The binder covers a mixed patch on its target, a bacterial PIN domain-containing protein: oily side chains from several helices lie beside charged and polar ones, with loops at the edge. Every structure here is modelled, and every effect on binding, however plausible, is a prediction that no experiment has tested.

Target sequence: MISVLDASALLAYLHQEPGWEAVRKAVGGGYVGAVNWSEVAQKTAHRGLDVGQVRGLLEEVGLSIVPFTSEQAETTALLWEKTRNNGLSLADRSCLALAIVRNATVFTTDRVWAELDLGLDIRVVR
Starting binder, 64 residues: SRRDLIEELLQLLFSGPLTSEDIQEFFIEYRRAKRSGDDEDDEAFLRRFRERAERRRRERRRRR

Computed backbone of the complex, before any changes:
């Protein structure tokens, strides 16, 4: 199983929010796209943590932080019509685009994503 | 395991009774422990940060 995490899922794991144990299982060998990493890195820096050191620690537990490519950008743009009524941000659509390109299972805390008809396996963590 | 230790460290950093000074000390001590290459240094380091986090939680509860 290839796993992609959005920022909310990764933050739930880091903060030990309800459902974090399910995310924990996806972190090892899992992927976070660079746009979603930017969201997590912002909160990391706001907390006074060194972003590069936290990234290094996450990579040691097996998470891969991967670039946002032009192919992903095109997929992100084309997702707008399918998602426009669900309130998804650019960052949300970039996460879904990574999952489409990688044929990955998506982990999120946002129940709205379960309503999407994108041909993806989307797991909403509690 | 080292992975479990790193996970616990990440969660302590984010779950957060720690001050900015605690966090700066964490990164300094972690770099030292990592340079030593000794797994016992990593474990001792984690115990110190665990204890500090628990002390900060007790201090917060007593302030109010």

In the starting model, helix 1 of the binder does most of the work. Its Ile6, Leu10 and Phe14 pack on oily target residues, among them Leu14, Leu57 and Val61. Around them, the binder's Arg2 forms a salt bridge with the target's Glu60, and its Asp4 and Glu7 do the same with the target's Arg24. Helix 2 adds Phe27 and Tyr30. Each variant below is compared with the parent, the best design so far, and replaces it only if it ranks higher.

The substitution p.Phe27Tyr, in helix 2, is predicted to be neutral. Phe27 packs on the target's Leu49, Asp50 and Gln53, whereas Tyr27 packs on the target's Leu57. Elsewhere, the binder's Gln11 loses its hydrogen bonds to the target's Tyr13 and Gln16, while Ser20 gains one to the backbone of Asp50. One aromatic contact probably stands in for another.

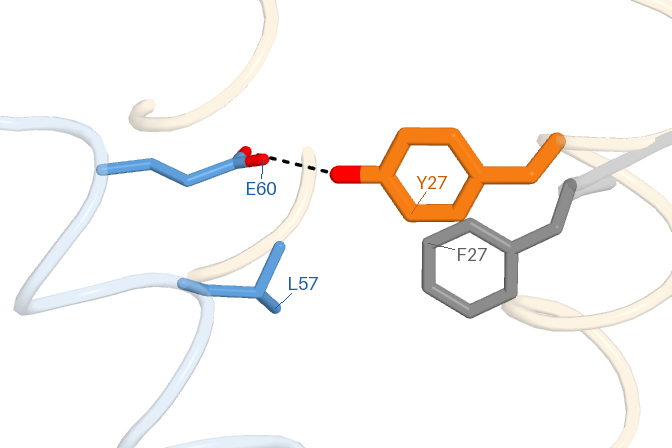
Close-up of p.Phe27Tyr, with the old binder laid onto the new pose: old side chain gray, new one orange, and the target's Leu57 and Glu60 blue. The close-ups each come from a single predicted structure, whose polar contacts are dashed; the text follows the consensus of the predictions, so the two can differ.

Next come p.Glu7Arg and p.Gln11Glu in helix 1, with p.Ile23Gly and p.Arg31Tyr in helix 2; together they are predicted to be strongly deleterious. In the parent, Glu7 pairs with the target's Arg24 and hydrogen-bonds to Tyr13, Gln11 bonds to Tyr13 and Gln16, and Ile23 packs on Leu49. The model places none of the four new residues reliably, so there are no new contacts to read. Putting Arg7 where Glu7 met a target arginine replaces attraction with repulsion, a likely part of the cost.

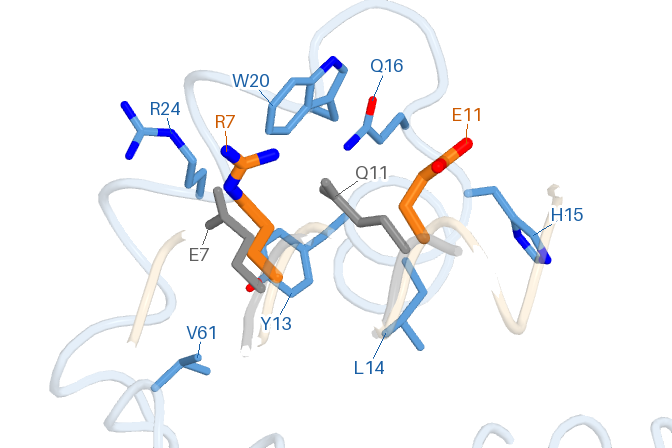
Close-up of p.Glu7Arg and p.Gln11Glu, with the target's Tyr13, Gln16, Trp20 and Arg24 among the residues drawn.

With p.Phe14Tyr, in the middle of the helix 1 contact, the variant outperforms the parent in silico and takes its place. Tyr14 keeps all the packing of Phe14, on the target's Leu14, His15, Thr44, Leu49 and Val54, and adds a hydrogen bond to Thr44. That bond is the likeliest reason for the gain, since the other contact shifts match those of the neutral p.Phe27Tyr variant.

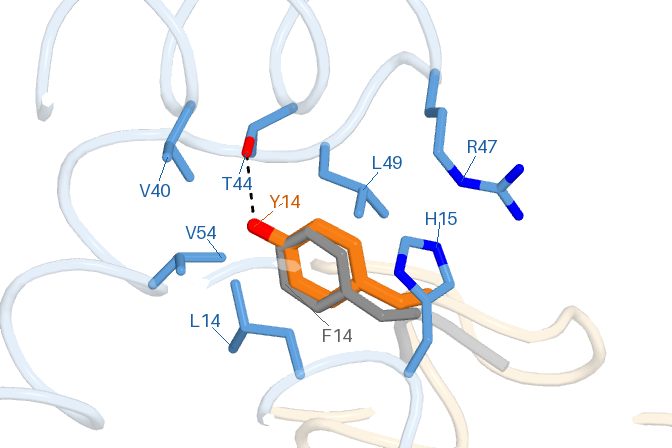
Close-up of p.Phe14Tyr, with the target's Leu14, His15, Thr44, Leu49 and Val54 among the residues drawn.

One residue along helix 1, p.Ser15Thr ranks level with the parent. Ser15 only grazes the target's His15 and Arg47, and Thr15 has no lasting contact with the target. Little is at stake at this position, which probably explains the result.

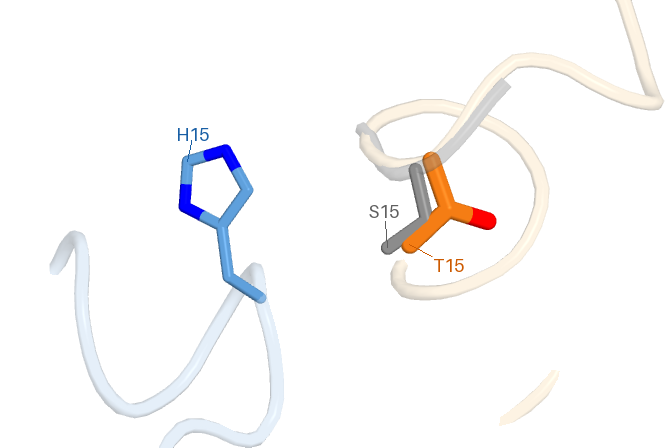
Close-up of p.Ser15Thr beside the target's His15.

The following variant combines p.Glu7Thr in helix 1, p.Pro17Val in a loop, p.Ile23Ala in helix 2 and p.Arg50Lys in helix 3. It is predicted to bind better, and all four substitutions pass into the parent. Thr7 keeps the hydrogen bond and packing on the target's Tyr13 but gives up the salt bridge with Arg24. Ala23 loses most of Ile23's contact with Gln53, and positions 17 and 50 do not touch the target. Meanwhile the binder's Leu10 gains packing on Tyr13 and Leu58. The contacts do not show which substitution supplies the gain.

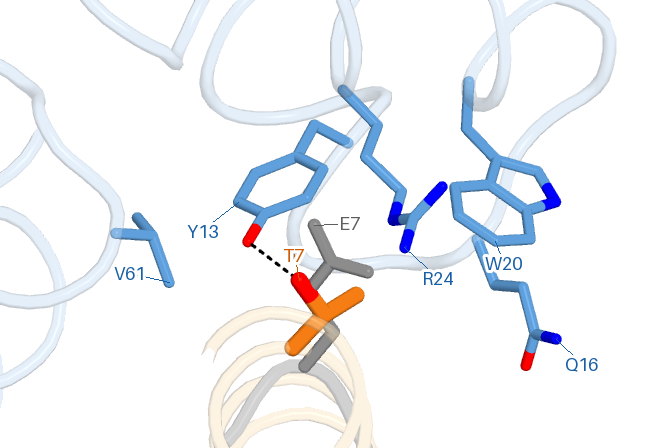
Close-up of p.Glu7Thr, with the target's Tyr13, Gln16, Trp20 and Arg24 among the residues drawn.

At the start of helix 1, p.Arg2Tyr and p.Leu5Met together rank higher than the parent, and both are kept. Arg2 holds the target's Glu60 through a salt bridge; Tyr2 replaces it with a hydrogen bond and packing on the same residue. Position 5 touches nothing on the target before or after. Tyrosine's mix of ring and polar group may suit Glu60, though p.Leu5Met is not tested apart from it.

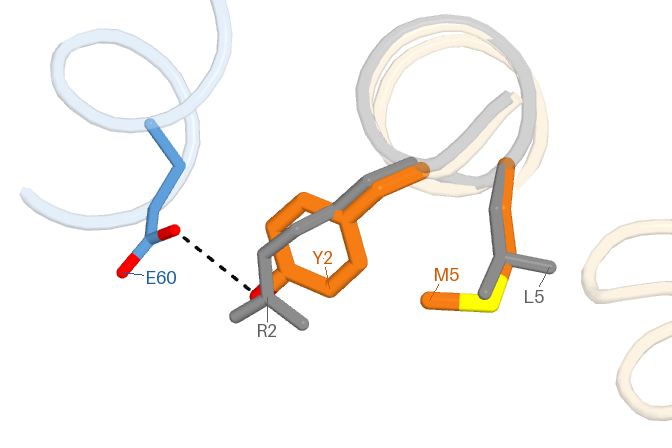
Close-up of p.Arg2Tyr and p.Leu5Met near the target's Glu60.

Two more helix 1 substitutions, p.Leu9Met and p.Leu13Phe, are together predicted to be far worse for binding. Met9 packs on the target's Leu57 as Leu9 does. Phe13 keeps Leu13's contact with Leu49 and adds Gln53 and Val54, yet the binder's Thr7 loses its hydrogen bond to Arg24 and Ser20 loses its bond to the backbone of Asp50. The bulkier ring may gain its contacts at the expense of those bonds.

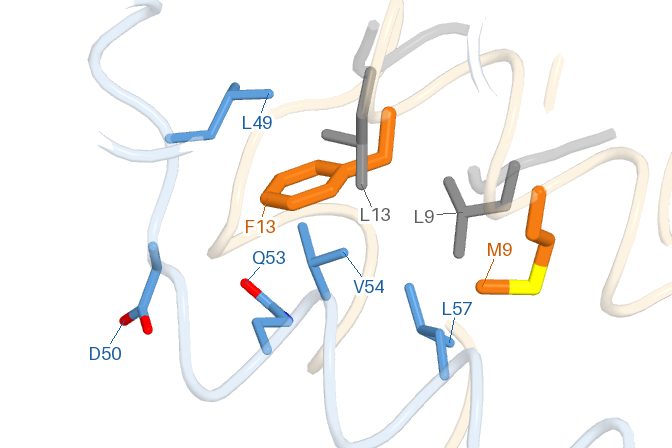
Close-up of p.Leu13Phe and p.Leu9Met, with the target's Leu49, Gln53, Val54 and Leu57 among the residues drawn.

For p.Arg3Lys, near the start of helix 1, the prediction is neutral. Arg3 hydrogen-bonds to the backbone of the target's Glu60 and packs on Val61; Lys3 keeps only the packing. Both side chains are long and positively charged, which may be what matters here.

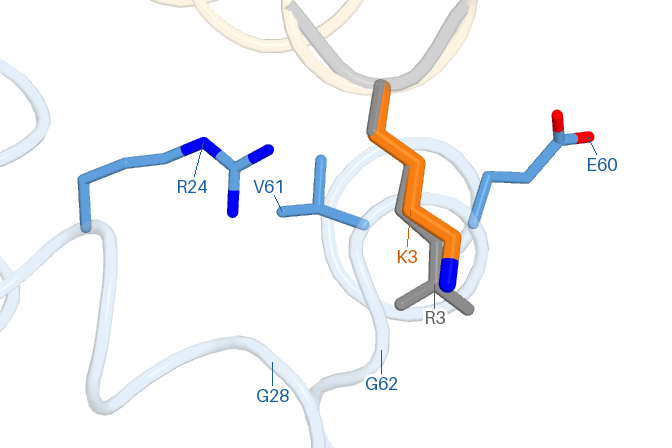
Close-up of p.Arg3Lys, with the target's Arg24, Glu60 and Val61 among the residues drawn.

Four helix 1 substitutions, p.Arg3Leu, p.Leu10Ile, p.Gln11Thr and p.Leu13Met, make a variant that underperforms in silico. Leu3 still packs on the target's Val61 but loses the bond to Glu60. Ile10 keeps Leu57 and Leu58 while losing Tyr13 and Leu14, and Thr11 reaches only Gln16, where Gln11 also packs on Leu14 and Trp20 and bonds to the backbone of Tyr13. Met13 adds contact with Leu57. The shrunken contact at positions 10 and 11 is a plausible cause, but the substitutions are not separated.

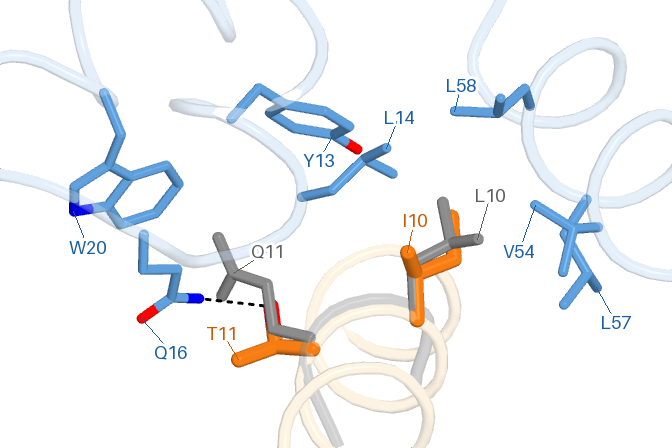
Close-up of p.Leu10Ile and p.Gln11Thr, with the target's Tyr13, Leu14, Gln16, Trp20 and Leu57 among the residues drawn.

Tested alone, p.Leu10Ser in helix 1 is predicted to be deleterious. Leu10 packs on the target's Tyr13, Leu14, Leu57 and Leu58, whereas Ser10 merely brushes Leu14 and Leu57. A small polar side chain is probably a poor filler for such an oily spot.

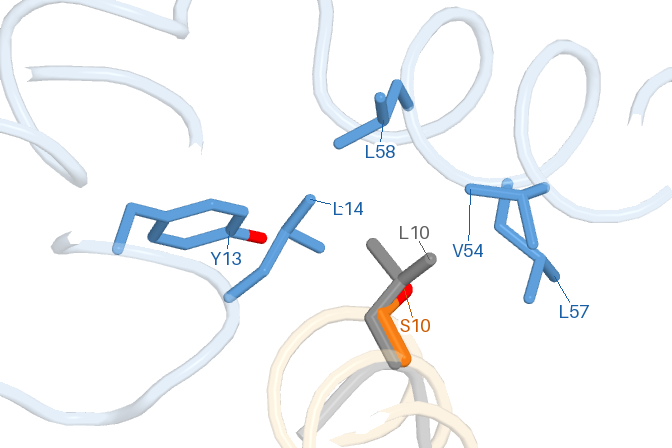
Close-up of p.Leu10Ser, with the target's Tyr13, Leu14, Leu57 and Leu58 among the residues drawn.

The pair p.Leu13Met, in helix 1, and p.Thr19Ser, in a loop, performs on a par with the parent. Met13 keeps Leu13's packing on the target's Leu49 and adds Leu57, while position 19 stays clear of the target. Both residues at position 13 are oily and of similar size, which fits the small effect.

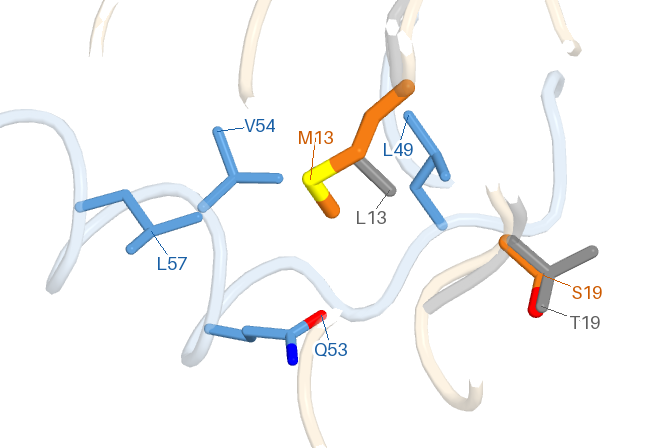
Close-up of p.Leu13Met and p.Thr19Ser, with the target's Leu49, Gln53, Val54 and Leu57.

Combining p.Tyr14Phe in helix 1 with p.Phe27Leu in helix 2 yields another neutral prediction. Phe14 keeps Tyr14's packing but loses the hydrogen bond to the target's Thr44, and Leu27 still packs on Leu57. The bond to Thr44 may therefore count for little in this parent, unless the second substitution hides its loss.

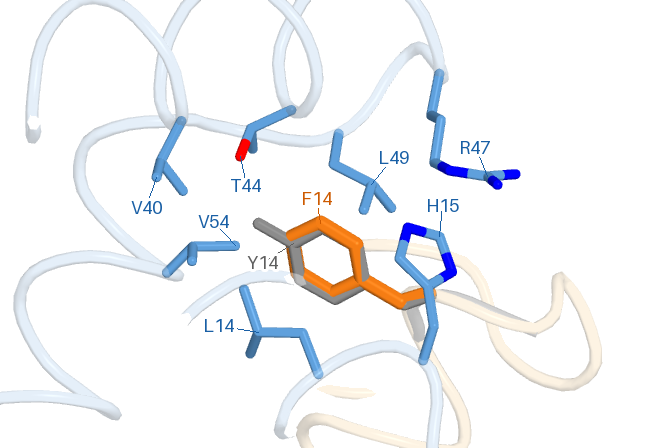
Close-up of p.Tyr14Phe, with the target's Leu14, His15, Thr44, Leu49 and Val54 among the residues drawn.

A variant with p.Asp4Gln, p.Thr7Glu and p.Tyr14Gln in helix 1 and p.Ser20Asn in helix 2 ranks lower than the parent. Gln4 loses Asp4's salt bridge with the target's Arg24, although Glu7 forms a new one. Gln14 bonds to His15 but no longer packs on Thr44, Arg47, Leu49 or Val54. Asn20 keeps the bond to the backbone of Asp50 and gains one to that of Gly48. Losing the aromatic ring at position 14 likely hurts, though its share is unknown.

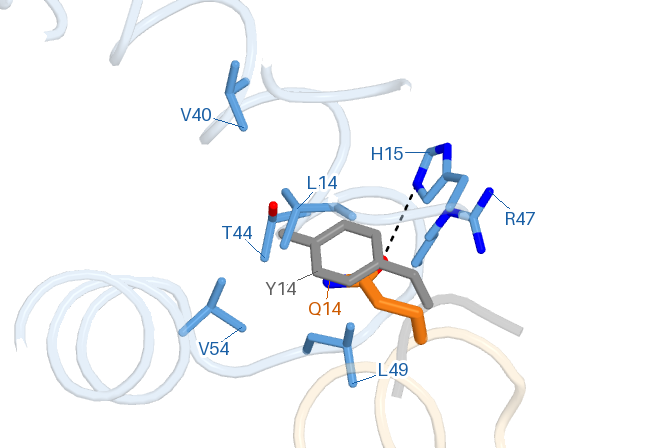
Close-up of p.Tyr14Gln, with the target's Leu14, His15, Thr44, Leu49 and Val54 among the residues drawn.

When p.Tyr14Phe is paired with p.Gln24Asp in helix 2, the variant is predicted to bind about as well as the parent. Phe14 again keeps the packing without the bond to the target's Thr44. Asp24 hydrogen-bonds to Gln53, which Gln24 scarcely meets. The ring's packing seems to matter more than its hydroxyl, although a small gain from Asp24 could offset a small loss.

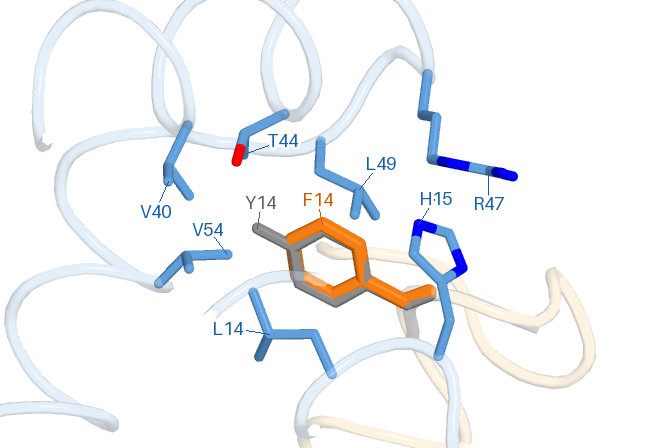
Close-up of p.Tyr14Phe, here from the variant with p.Gln24Asp, with the target's Thr44, Arg47, Leu49 and Val54 among the residues drawn.

As a single substitution in helix 1, p.Thr7Arg is predicted to bind worse. Thr7 hydrogen-bonds to the target's Tyr13 and Arg24 and packs on both; Arg7 packs on Arg24 alone. The binder's Leu10 also loses Tyr13. Two positive charges side by side are a likely penalty.

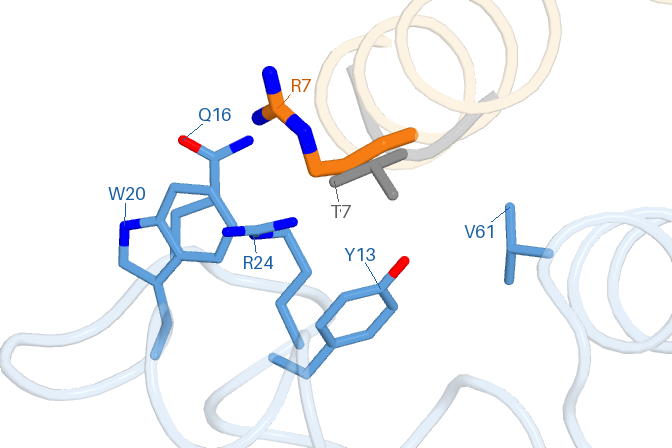
Close-up of p.Thr7Arg, with the target's Tyr13, Gln16, Trp20 and Arg24 among the residues drawn.

The substitutions p.Tyr2His, p.Asp4Phe and p.Thr7Ile in helix 1, with p.Phe27Lys in helix 2, give a variant that ranks far lower. His2 keeps the hydrogen bond to the target's Glu60 but not the packing. Phe4 touches nothing, so the salt bridge with Arg24 is gone, and Ile7 loses its bonds to Tyr13 and Arg24. Lys27 gains a salt bridge with Glu60. That gain apparently cannot repay the polar contacts lost along helix 1.

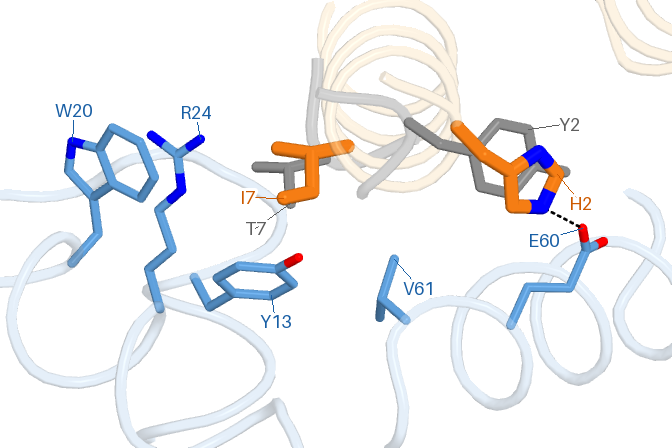
Close-up of p.Thr7Ile and p.Tyr2His, with the target's Tyr13, Arg24 and Glu60 among the residues drawn.

With p.Gln11Leu in helix 1 and p.Ala23Asn in helix 2, the prediction is deleterious. Leu11 packs on the target's Leu14, Gln16 and Trp20 just as Gln11 does, but cannot hydrogen-bond to the backbone of Tyr13. The binder's Thr7 loses its contacts with Tyr13 too, while Asn23 gains packing on Gln53. The missing polar group at position 11 is a reasonable suspect.

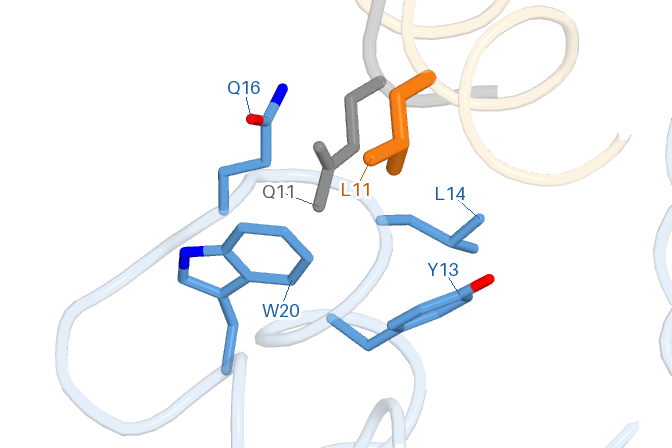
Close-up of p.Gln11Leu, with the target's Tyr13, Leu14, Gln16 and Trp20.

Finally, p.Ile6Leu, p.Gln11Leu and p.Leu13Phe in helix 1 join p.Ala23Ile in helix 2, and the variant underperforms the parent in silico. Leu6 keeps the target's Glu60 but loses Leu57 and Val61. Leu11 again lacks the bond to Tyr13, Phe13 gains Gln53, Val54 and Leu57, and Ile23 makes only marginal contact. Thr7 and Ser20 also lose hydrogen bonds. Extra oily contact seems not to make up for lost polar contacts, though no single substitution can be blamed.

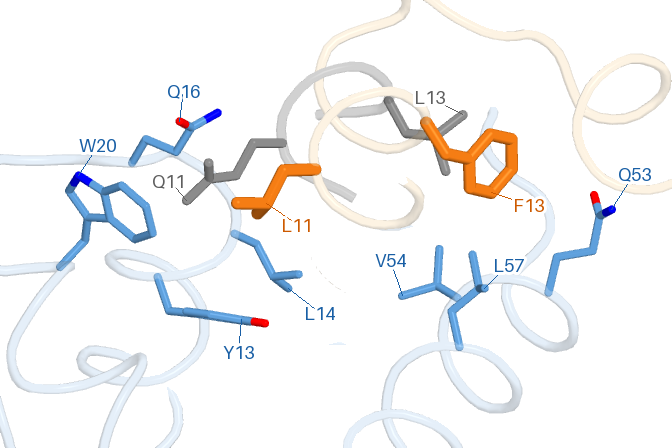
Close-up of p.Gln11Leu and p.Leu13Phe, with the target's Tyr13, Trp20, Gln53, Val54 and Leu57 among the residues drawn.

The best design overall is thus the parent carrying Tyr2, Met5, Thr7, Tyr14, Val17, Ala23 and Lys50, and it is predicted to bind far better than the starting binder.

Final binder: SYRDMITELLQLLYSGVLTSEDAQEFFIEYRRAKRSGDDEDDEAFLRRFKERAERRRRERRRRR

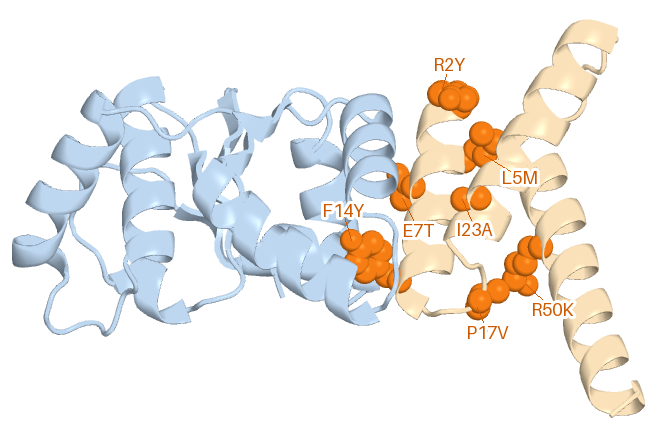
The whole final complex, target pale blue and binder pale orange, with the side chains that differ from the start shown as orange spheres.

What this target wants, as far as the predictions go, is a helix with an oily face and well-placed polar groups. Position 10 carries the core and favors leucine, set among the target's Tyr13, Leu14, Leu57 and Leu58; serine alone is costly there. Position 14 favors an aromatic ring. Tyrosine improves on phenylalanine in the starting binder, but the two look equivalent later, when other substitutions accompany the change. Position 13 accepts leucine or methionine, while phenylalanine appears only in lower-ranked groups.

Near the target's Tyr13 and Arg24, the predictions favor a small polar threonine at position 7 and advise against arginine. Aspartate at position 4 offers Arg24 a salt bridge, and glutamine at position 11 combines packing with a hydrogen bond; every replacement at either position sits in a lower-ranked group, so the evidence is suggestive only. Tyrosine at position 2 suits Glu60, with the caveat that it arrives with Met5. Position 3 takes arginine or lysine equally well, and position 27 tolerates phenylalanine, tyrosine and probably leucine. The main things to avoid are positive charge beside Arg24, small polar residues in the oily core, and extra bulk that costs hydrogen bonds.